Designing a nanobody against a RelE/ParE family toxin

A surface that mixes exposed hydrophobic side chains with acidic ones poses two problems: a binder must cover the former closely while leaving the latter with water or a polar partner. This largely helical site on a type II toxin-antitoxin system RelE/ParE family toxin from Gordonibacter urolithinfaciens was such a surface. All structures and outcomes here came from computational prediction, not laboratory measurement.

Target sequence: MPKVIISEEFVEATAEVYSERVFNDLYRLVEMLEALPELGSTELPYAIKKRFGKDCRKIVIAPFDILYRYDKVEDTVYVAALIHQRRVH

Starting nanobody sequence: QVQLVESGGALVQPGGSLRLSCAASGFTSRPTGVRWYRQAPGKEREWVAGMFVRYGATSYEDSVKGRFTISRDDARNTVYLQMNSLKPEDTAVYYCNVYAGRNYWGQGTQVTVSS

This is the structural model for those sequences.
């Protein structure tokens, strides 16, 4: 099982989560990354890959994006950020 | 059935210390995440500290960094908030929040910092 490292930025950002359902899904997802570290999409904007690395992955739990990366060599998941989406109408 | 009971709130002088406890009972699974919130009179509830229990990751609201410490005792199934160098602006009702399959809240404990 990979080692999981969670950033302080991610922990702090969870304070913006007021929905019980979304909050529960976030905790469940972080636990799932231990089993499925490559679950997230690699289809990310260049700006995100530049900031967080080309190995950055995204999982969506609306209205949030969870950014993380998986280092296969070190078998380590780095949970980097929780970012609030904006709806496009 | 699941219960969260906060305790340790008191009246204390500025510069003093308190340790808040949040005792959990009736849980069928180990808590994954724990958080402390506070609400002062006439203000919105604000996040104070959080922890992902399994991973040991913590974070604190800026005004309490270096003064407050969140921790957990697995054997006692209890979460703590150690509060040092207390200031009048720390006066609030403090709430424990625990995730263990579901999101649970305690009823709060009053902390009053006054000279």
């Amino acid at each position: 099982m990979p080692k999981v490292i969670i950033s302080e930025e991610f922990v702090e950002a969870t304070a913006e989560v007021y929905s019980e359902r979304v909050f529960n899904d976030l905790y469940r997802l972080v636990e799932m990354l231990e089993a499925l570290p490559e679950l997230g999409s690699t289809e990310l904007p260049y700006a995100i890959k530049k900031r967080f690395g080309k190995d950055c992955r995204k999982i969506v739990i609306a209205p949030f994006d969870i950014l993380y990366r998986y280092d296969k060599v070190e078998d380590t998941v780095y949970v980097a950020a929780l970012i609030h989406q904006r709806r496009v109408h | 059935q699941v219960q969260l009971v906060e305790s340790g709130g008191a009246l204390v002088q500025p510069g003093g210390s308190l340790r808040l406890s949040c005792a959990a009972s009736g849980f069928t699974s180990r808590p994954t995440g724990v958080r402390w919130y506070r609400q002062a009179p006439g203000k919105e509830r604000e996040w104070v500290a959080g922890m992902f229990v399994r991973y040991g990751a913590t974070s604190y609201e800026d005004s309490v960094k270096g003064r407050f410490t969140i921790s957990r005792d697995d054997a006692r199934n209890t979460v703590y908030l150690q509060m040092n160098s207390l200031k009048p602006e720390d006066t609030a009702v403090y709430y424990c929040n625990v995730y263990a399959g579901r999101n649970y809240w305690g009823q709060g404990t009053q902390v009053t910092v006054s000279s």

Residues are numbered sequentially along each chain, without an antibody numbering scheme. At the start, the nanobody's CDR2 covered a hydrophobic patch around target I6, F10 and V30, CDR1 lay against target F23 and Y27, and CDR3 reached target E20 and N24. Each step edited the nanobody and was compared with the working design, the best one so far.

Step 1. The Y99T variant showed greatly improved predicted binding. In CDR3, tyrosine had packed against target N24 and Y27 and hydrogen-bonded to the N24 backbone. Threonine rested on target F23 instead, and nanobody Y37 gained a hydrogen bond to the backbone of target A15. The smaller side chain may have let the surfaces settle together. This became the working design.

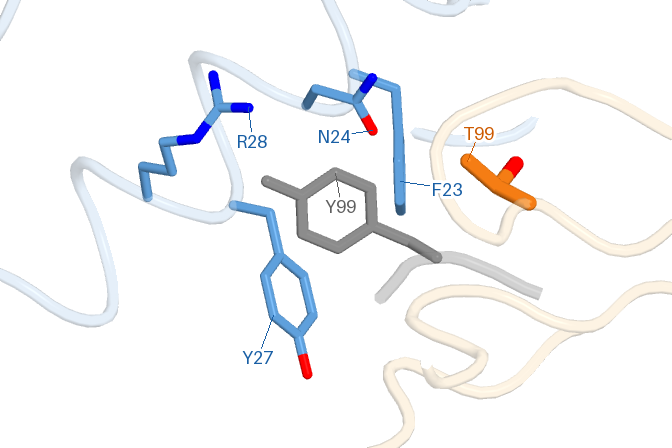
Y99T near target F23, N24, Y27 and R28, with the old side chain gray, the new one orange and target residues blue. Dashes in these pictures mark polar contacts in a single prediction; the text follows the consensus of the predictions, so the two can differ.

Step 2. For predicted binding, N103W was very harmful. This CDR3 asparagine had hydrogen-bonded to the backbone of target Y18. Tryptophan spread across target Y18, S19, E20 and F23 but gave up that bond, and the bond from nanobody Y37 also disappeared. The broader contact apparently did not repay these losses, and the edit was dropped.

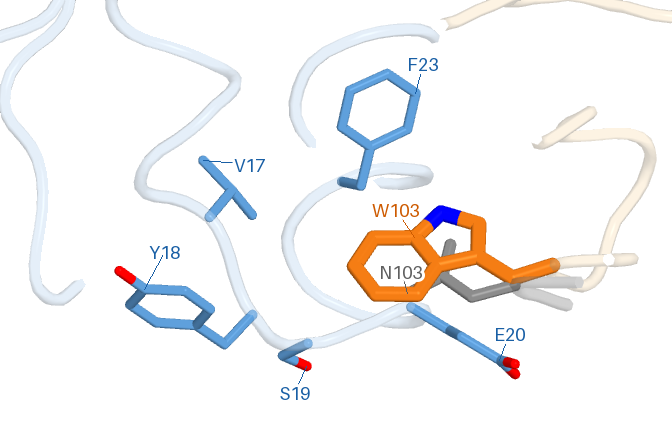
N103W beside target V17, Y18, S19, E20 and F23.

Step 3. For the G33F variant, predicted affinity stayed about level. Glycine in CDR1 had only grazed target F23. The new ring packed against it, while nanobody F52 lost its own contact there, suggesting that one contact had replaced another. The working design was unchanged.

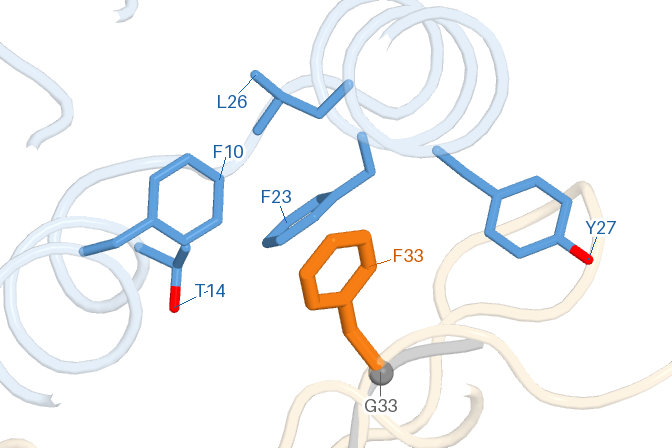
G33F among target F10, T14, F23, L26 and Y27.

Step 4. The Y55N and A57R variant showed sharply reduced predicted binding and could not be placed reliably on the target. In CDR2, Y55 had covered target V4, I6 and V30 and hydrogen-bonded to E34, while A57 had touched target I6. Polar replacements probably suited this hydrophobic patch poorly, although their effects could not be separated. Neither was kept.

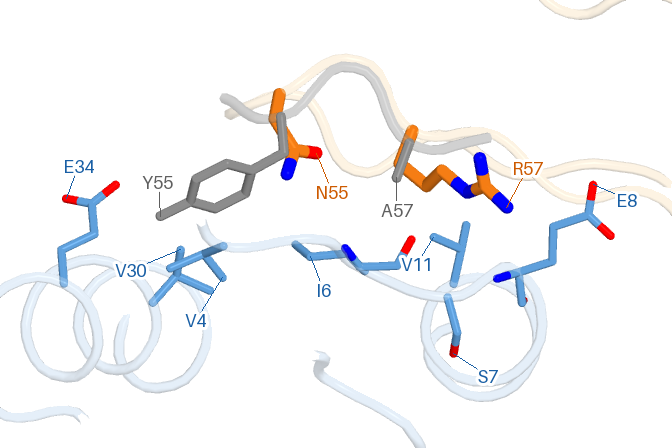
Y55N and A57R near target V4, I6, V11, V30 and E34.

Step 5. Together, M51V and G101Q were harmful to predicted binding. Position 51 in CDR2 only brushed target V11 with either side chain. In CDR3, glutamine lost the hydrogen bond from the G101 backbone to target N24, and nanobody N103 lost its backbone bond to target E20. The loop may have been disturbed, though neither edit was tested alone. Both were dropped.

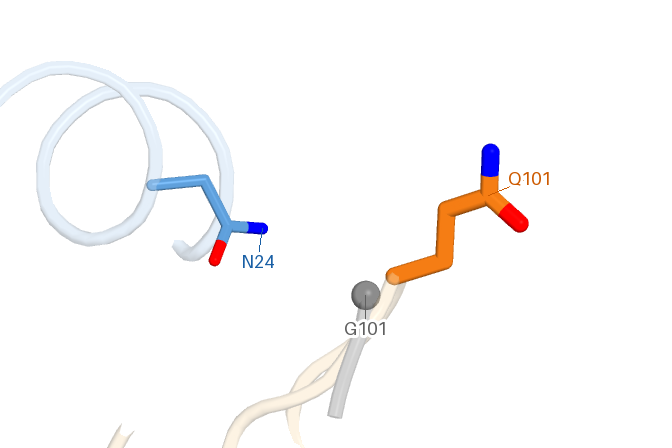
G101Q beside target N24.

Step 6. For the G50N and G101F variant, predicted affinity fell. Glycine 50 in CDR2 had scarcely reached target V11, whereas asparagine hydrogen-bonded to its backbone and to target T14. Phenylalanine preserved the backbone bond to target N24, but nanobody S59 lost its bond to the backbone of target E8. Either larger residue might have caused crowding, and the pair was discarded.

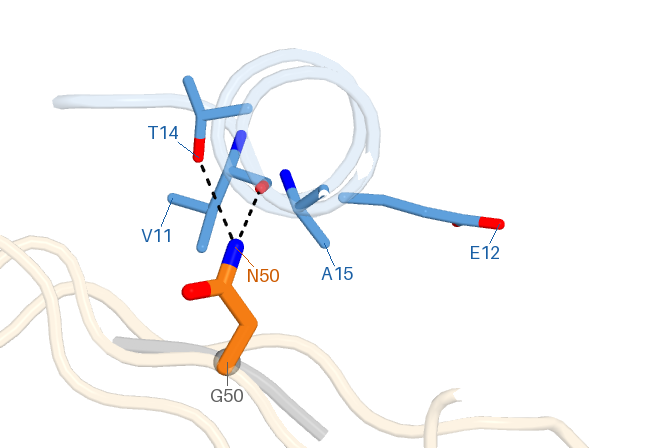
G50N near target V11, E12, T14 and A15.

Step 7. The S59N variant showed much weaker predicted binding. Like the CDR2 serine, asparagine packed against target E8, V11 and E12 and hydrogen-bonded to the E8 backbone, and it added a bond to E12. These contacts did not explain the loss, although limited room was a possible cause. Serine stayed.

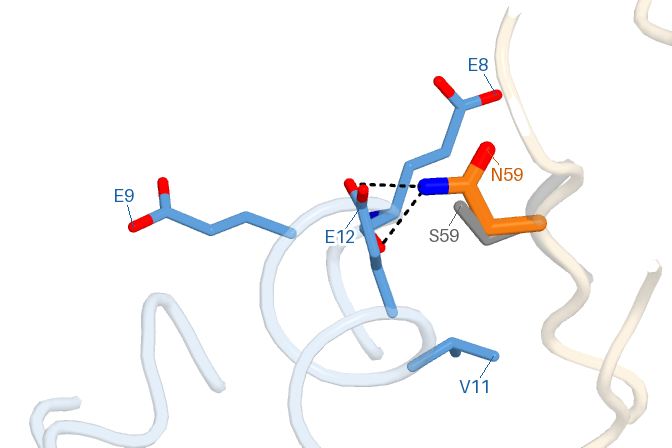
S59N beside target E8, E9, V11 and E12.

Step 8. For predicted binding, T32S was beneficial. Both residues packed against target Y27 from CDR1, but with serine present, nanobody R35 hydrogen-bonded to Y27 and packed on target F23. Removing a methyl group may have allowed a better fit around these rings, despite the loss of the nanobody's Y37 bond. The working design now carried Y99T and T32S.

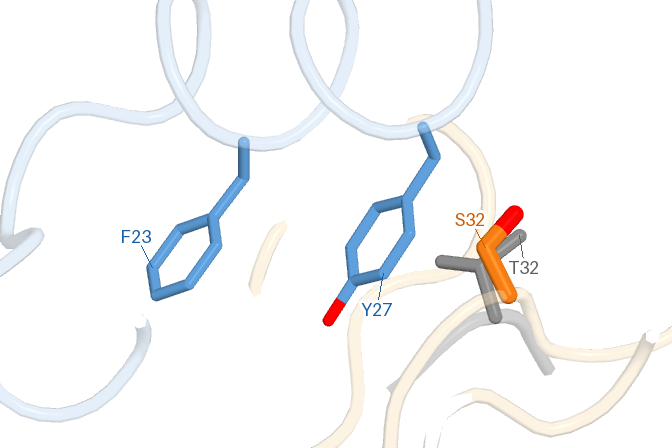
T32S next to target F23 and Y27.

Step 9. For G33F, now made alongside S32, predicted affinity fell. Where glycine had grazed target Y27, phenylalanine packed on target T14 and F23. Nanobody R35 and T99 lost their hydrogen bond and packing, respectively, with Y27. An edit that had been neutral in step 3 thus seemed to disrupt the newer arrangement, and it was set aside.

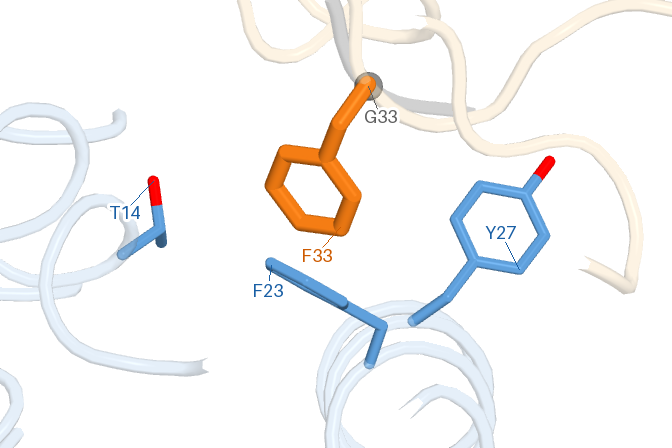
G33F near target T14, F23 and Y27.

Step 10. The F52L and S59R variant showed greatly reduced predicted binding, with no dependable placement on the target. F52 in CDR2 had lain among target I6, F10, Y27 and V30, and S59 had bonded to the backbone of target E8. Leucine may have underfilled the patch, or arginine may have been too large despite the acidic neighbors. Both were rejected.

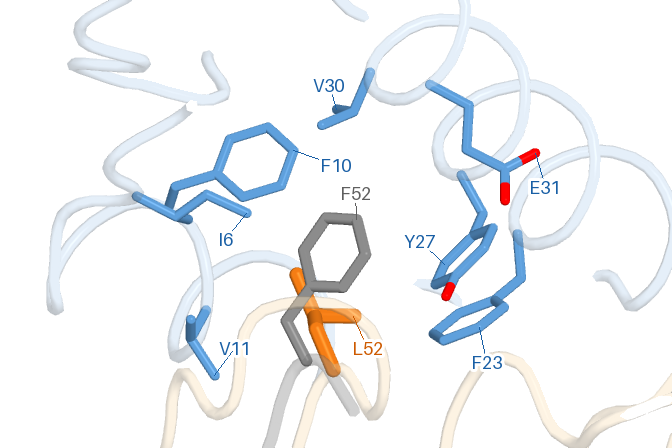
F52L among target I6, F10, V11, Y27 and V30.

Step 11. For predicted binding, S32I with R54F was very harmful. Isoleucine extended the contact at position 32 from target Y27 to F23 and N24. In CDR2, phenylalanine packed on target Y27, giving up arginine's contact with target E31 and its salt bridge to E34. Lost charge pairing was a plausible cause, as was bulk at 32. Neither edit was kept.

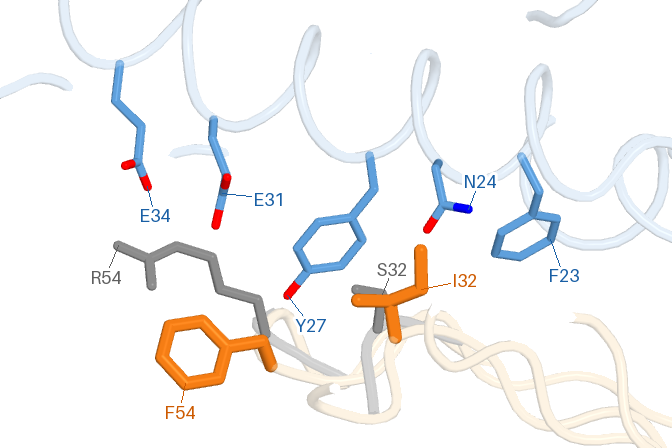
S32I and R54F near target F23, N24, Y27, E31 and E34.

Step 12. For the R35I and T58S variant, predicted affinity fell steeply. R35 in CDR1 had packed on target T14 and F23 and hydrogen-bonded to Y27, whereas isoleucine retained only F23. Position 58 in CDR2 remained marginal. The nanobody shifted, and its R102 lost a salt bridge to target E20. The shorter, nonpolar residue at 35 was the likelier cause, though this was not isolated. The pair was dropped.

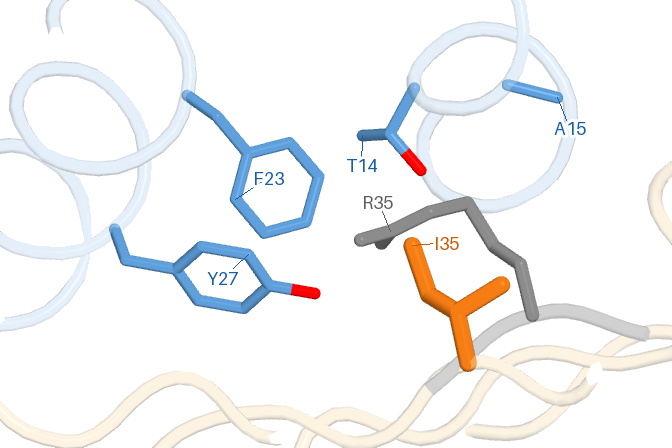
R35I near target T14, A15, F23 and Y27.

Step 13. The S32G and G101I variant showed far weaker predicted binding. Glycine at 32 gave up serine's packing on target Y27, and isoleucine at 101 lost the backbone bond to target N24 without packing closely itself. Either loss could have loosened the fit, and both edits were discarded.

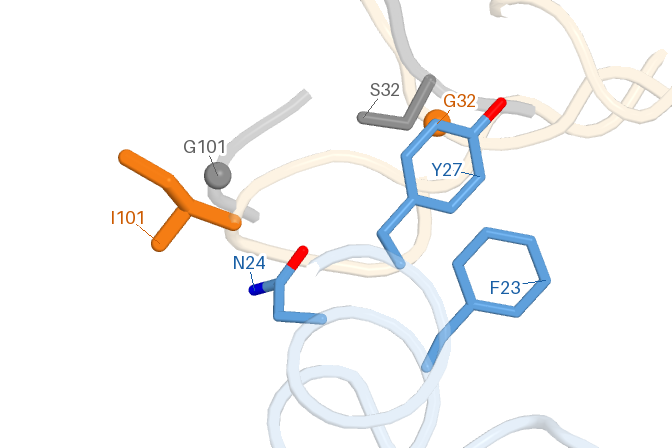
G101I and S32G beside target F23, N24 and Y27.

Step 14. In combination, F52N and S59Y were very harmful to predicted binding and left the docking uncertain. Asparagine replaced the ring that had covered target I6, F10, Y27 and V30, while tyrosine replaced the small serine beside target E8. Polarity at the first position or bulk at the second could have been responsible. Neither was retained.

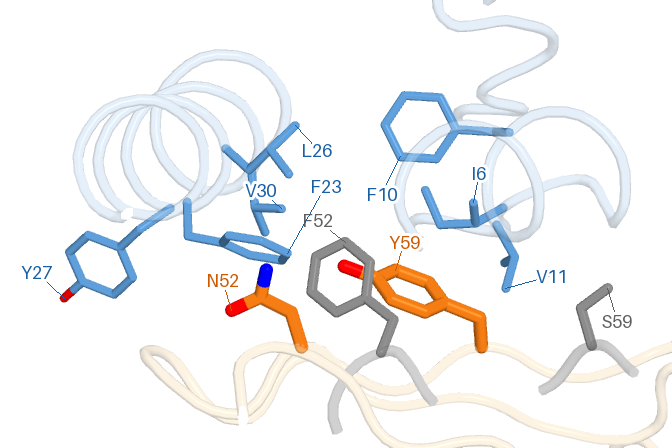
F52N and S59Y, with target I6, F10, V11, Y27 and V30 among the residues drawn.

Step 15. For the N103Y variant, predicted affinity dropped sharply. Asparagine had packed on target F23 and made a backbone bond to E20. Tyrosine kept both, covered target V17 through E20 and bonded to the V17 backbone. However, nanobody R35 and T99 lost their hold on target Y27, so the local gain may have come at the center's expense. Asparagine stayed.

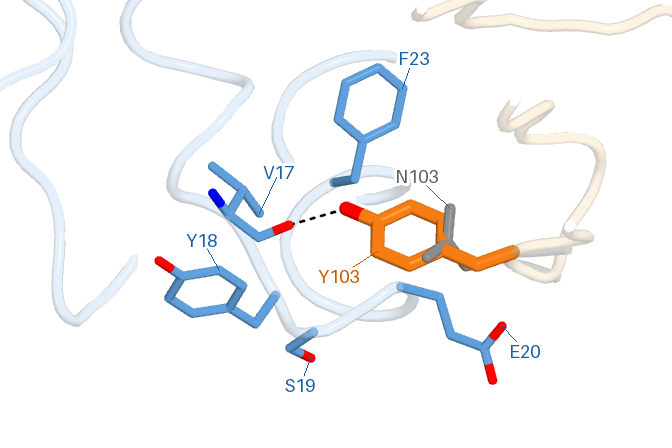
N103Y beside target V17, Y18, S19, E20 and F23.

Step 16. The R54K variant showed essentially unchanged predicted binding. Lysine reproduced arginine's packing on target E31 and its salt bridge to E34, suggesting that either long, positive side chain could serve. The working design kept arginine.

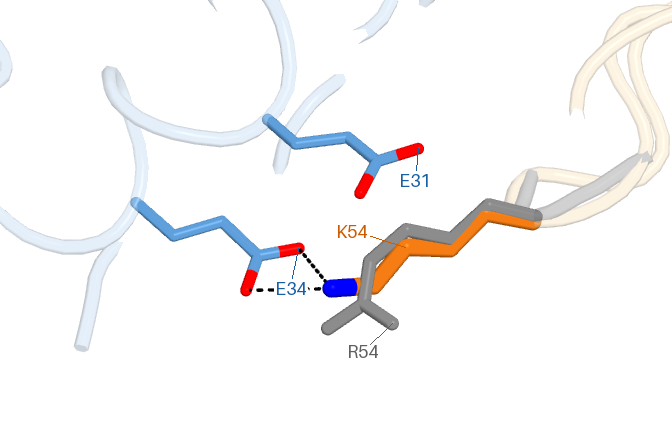
R54K beside target E31 and E34.

Step 17. For predicted binding, G33A was harmful. Unlike glycine, alanine packed on target F23, but nanobody R35 lost both that contact and its bond to target Y27. As in step 9, a side chain here appeared to displace existing interactions. The edit was dropped.

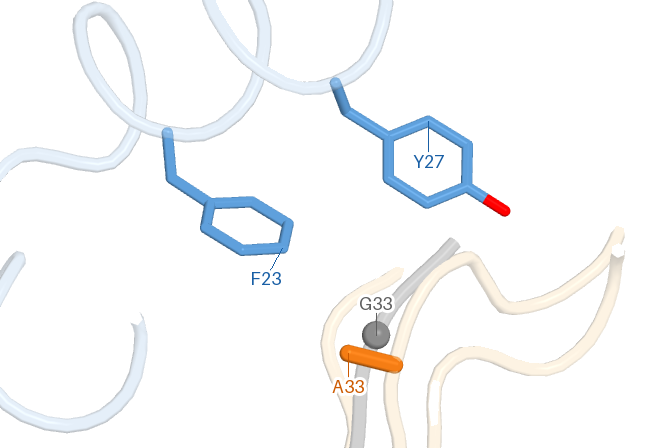
G33A next to target F23 and Y27.

Step 18. For the S59E and G101W variant, predicted affinity fell steeply, and no trustworthy binding arrangement emerged. Glutamate put a negative charge where serine had met target E8 and E12, and tryptophan replaced the glycine bonded to target N24. Repulsion, crowding or both may have contributed. The pair was rejected.

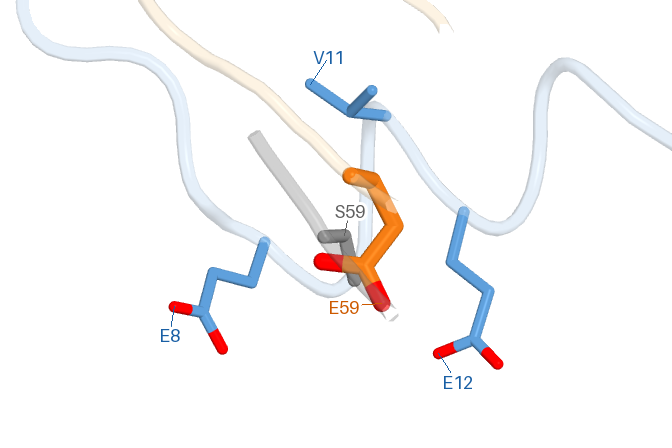
S59E near target E8, V11 and E12.

Step 19. The G33F and N103W variant showed improved predicted binding. In place of glycine's glancing contact, F33 packed on target T14, F23 and Y27. W103 kept asparagine's backbone bond to target E20 and extended its packing from F23 to Y18, S19 and E20. Nanobody S32 gained a hydrogen bond to target Y27 as R35 lost its own. Neither edit had helped alone, so the rings may have cooperated around F23, although N103W was never tested singly alongside S32. Both were kept.

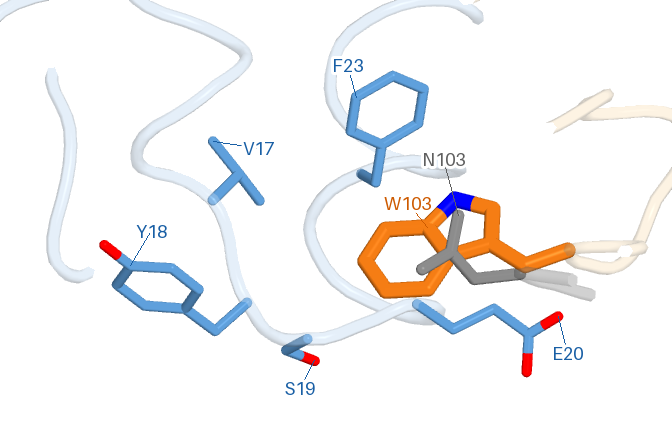
N103W against target V17, Y18, S19, E20 and F23.

The best design overall carried T32S, G33F, Y99T and N103W. Its interface was modelled with confidence, and its predicted binding was far better than that of the starting nanobody.

Final nanobody sequence: QVQLVESGGALVQPGGSLRLSCAASGFTSRPSFVRWYRQAPGKEREWVAGMFVRYGATSYEDSVKGRFTISRDDARNTVYLQMNSLKPEDTAVYYCNVTAGRWYWGQGTQVTVSS

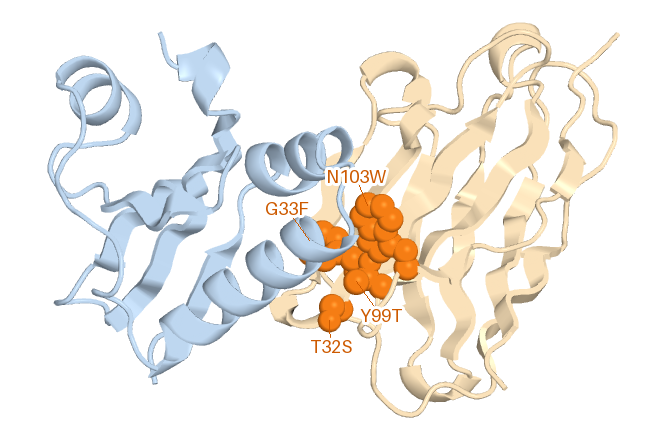
The final complex, with the target pale blue, the nanobody pale orange and side chains that differ from the start as orange spheres.

For this target, the predictions favored close coverage of its F23 and Y27, using small side chains at nanobody positions 32 (serine) and 99 (threonine) and aromatic rings at 33 and 103 as a pair. They also favored designs that retained aromatic F52 and Y55 over the target's hydrophobic patch, a positive residue at 54 facing target E34, and serine at 59 against the backbone of target E8. R35 and G101 appeared worth preserving, although they, like F52 and Y55, were changed only alongside other edits. The changes to avoid, according to the predictions, were enlarging position 59, making the hydrophobic face of CDR2 polar, and adding bulk at 33 or 103 alone, even where it created new contacts.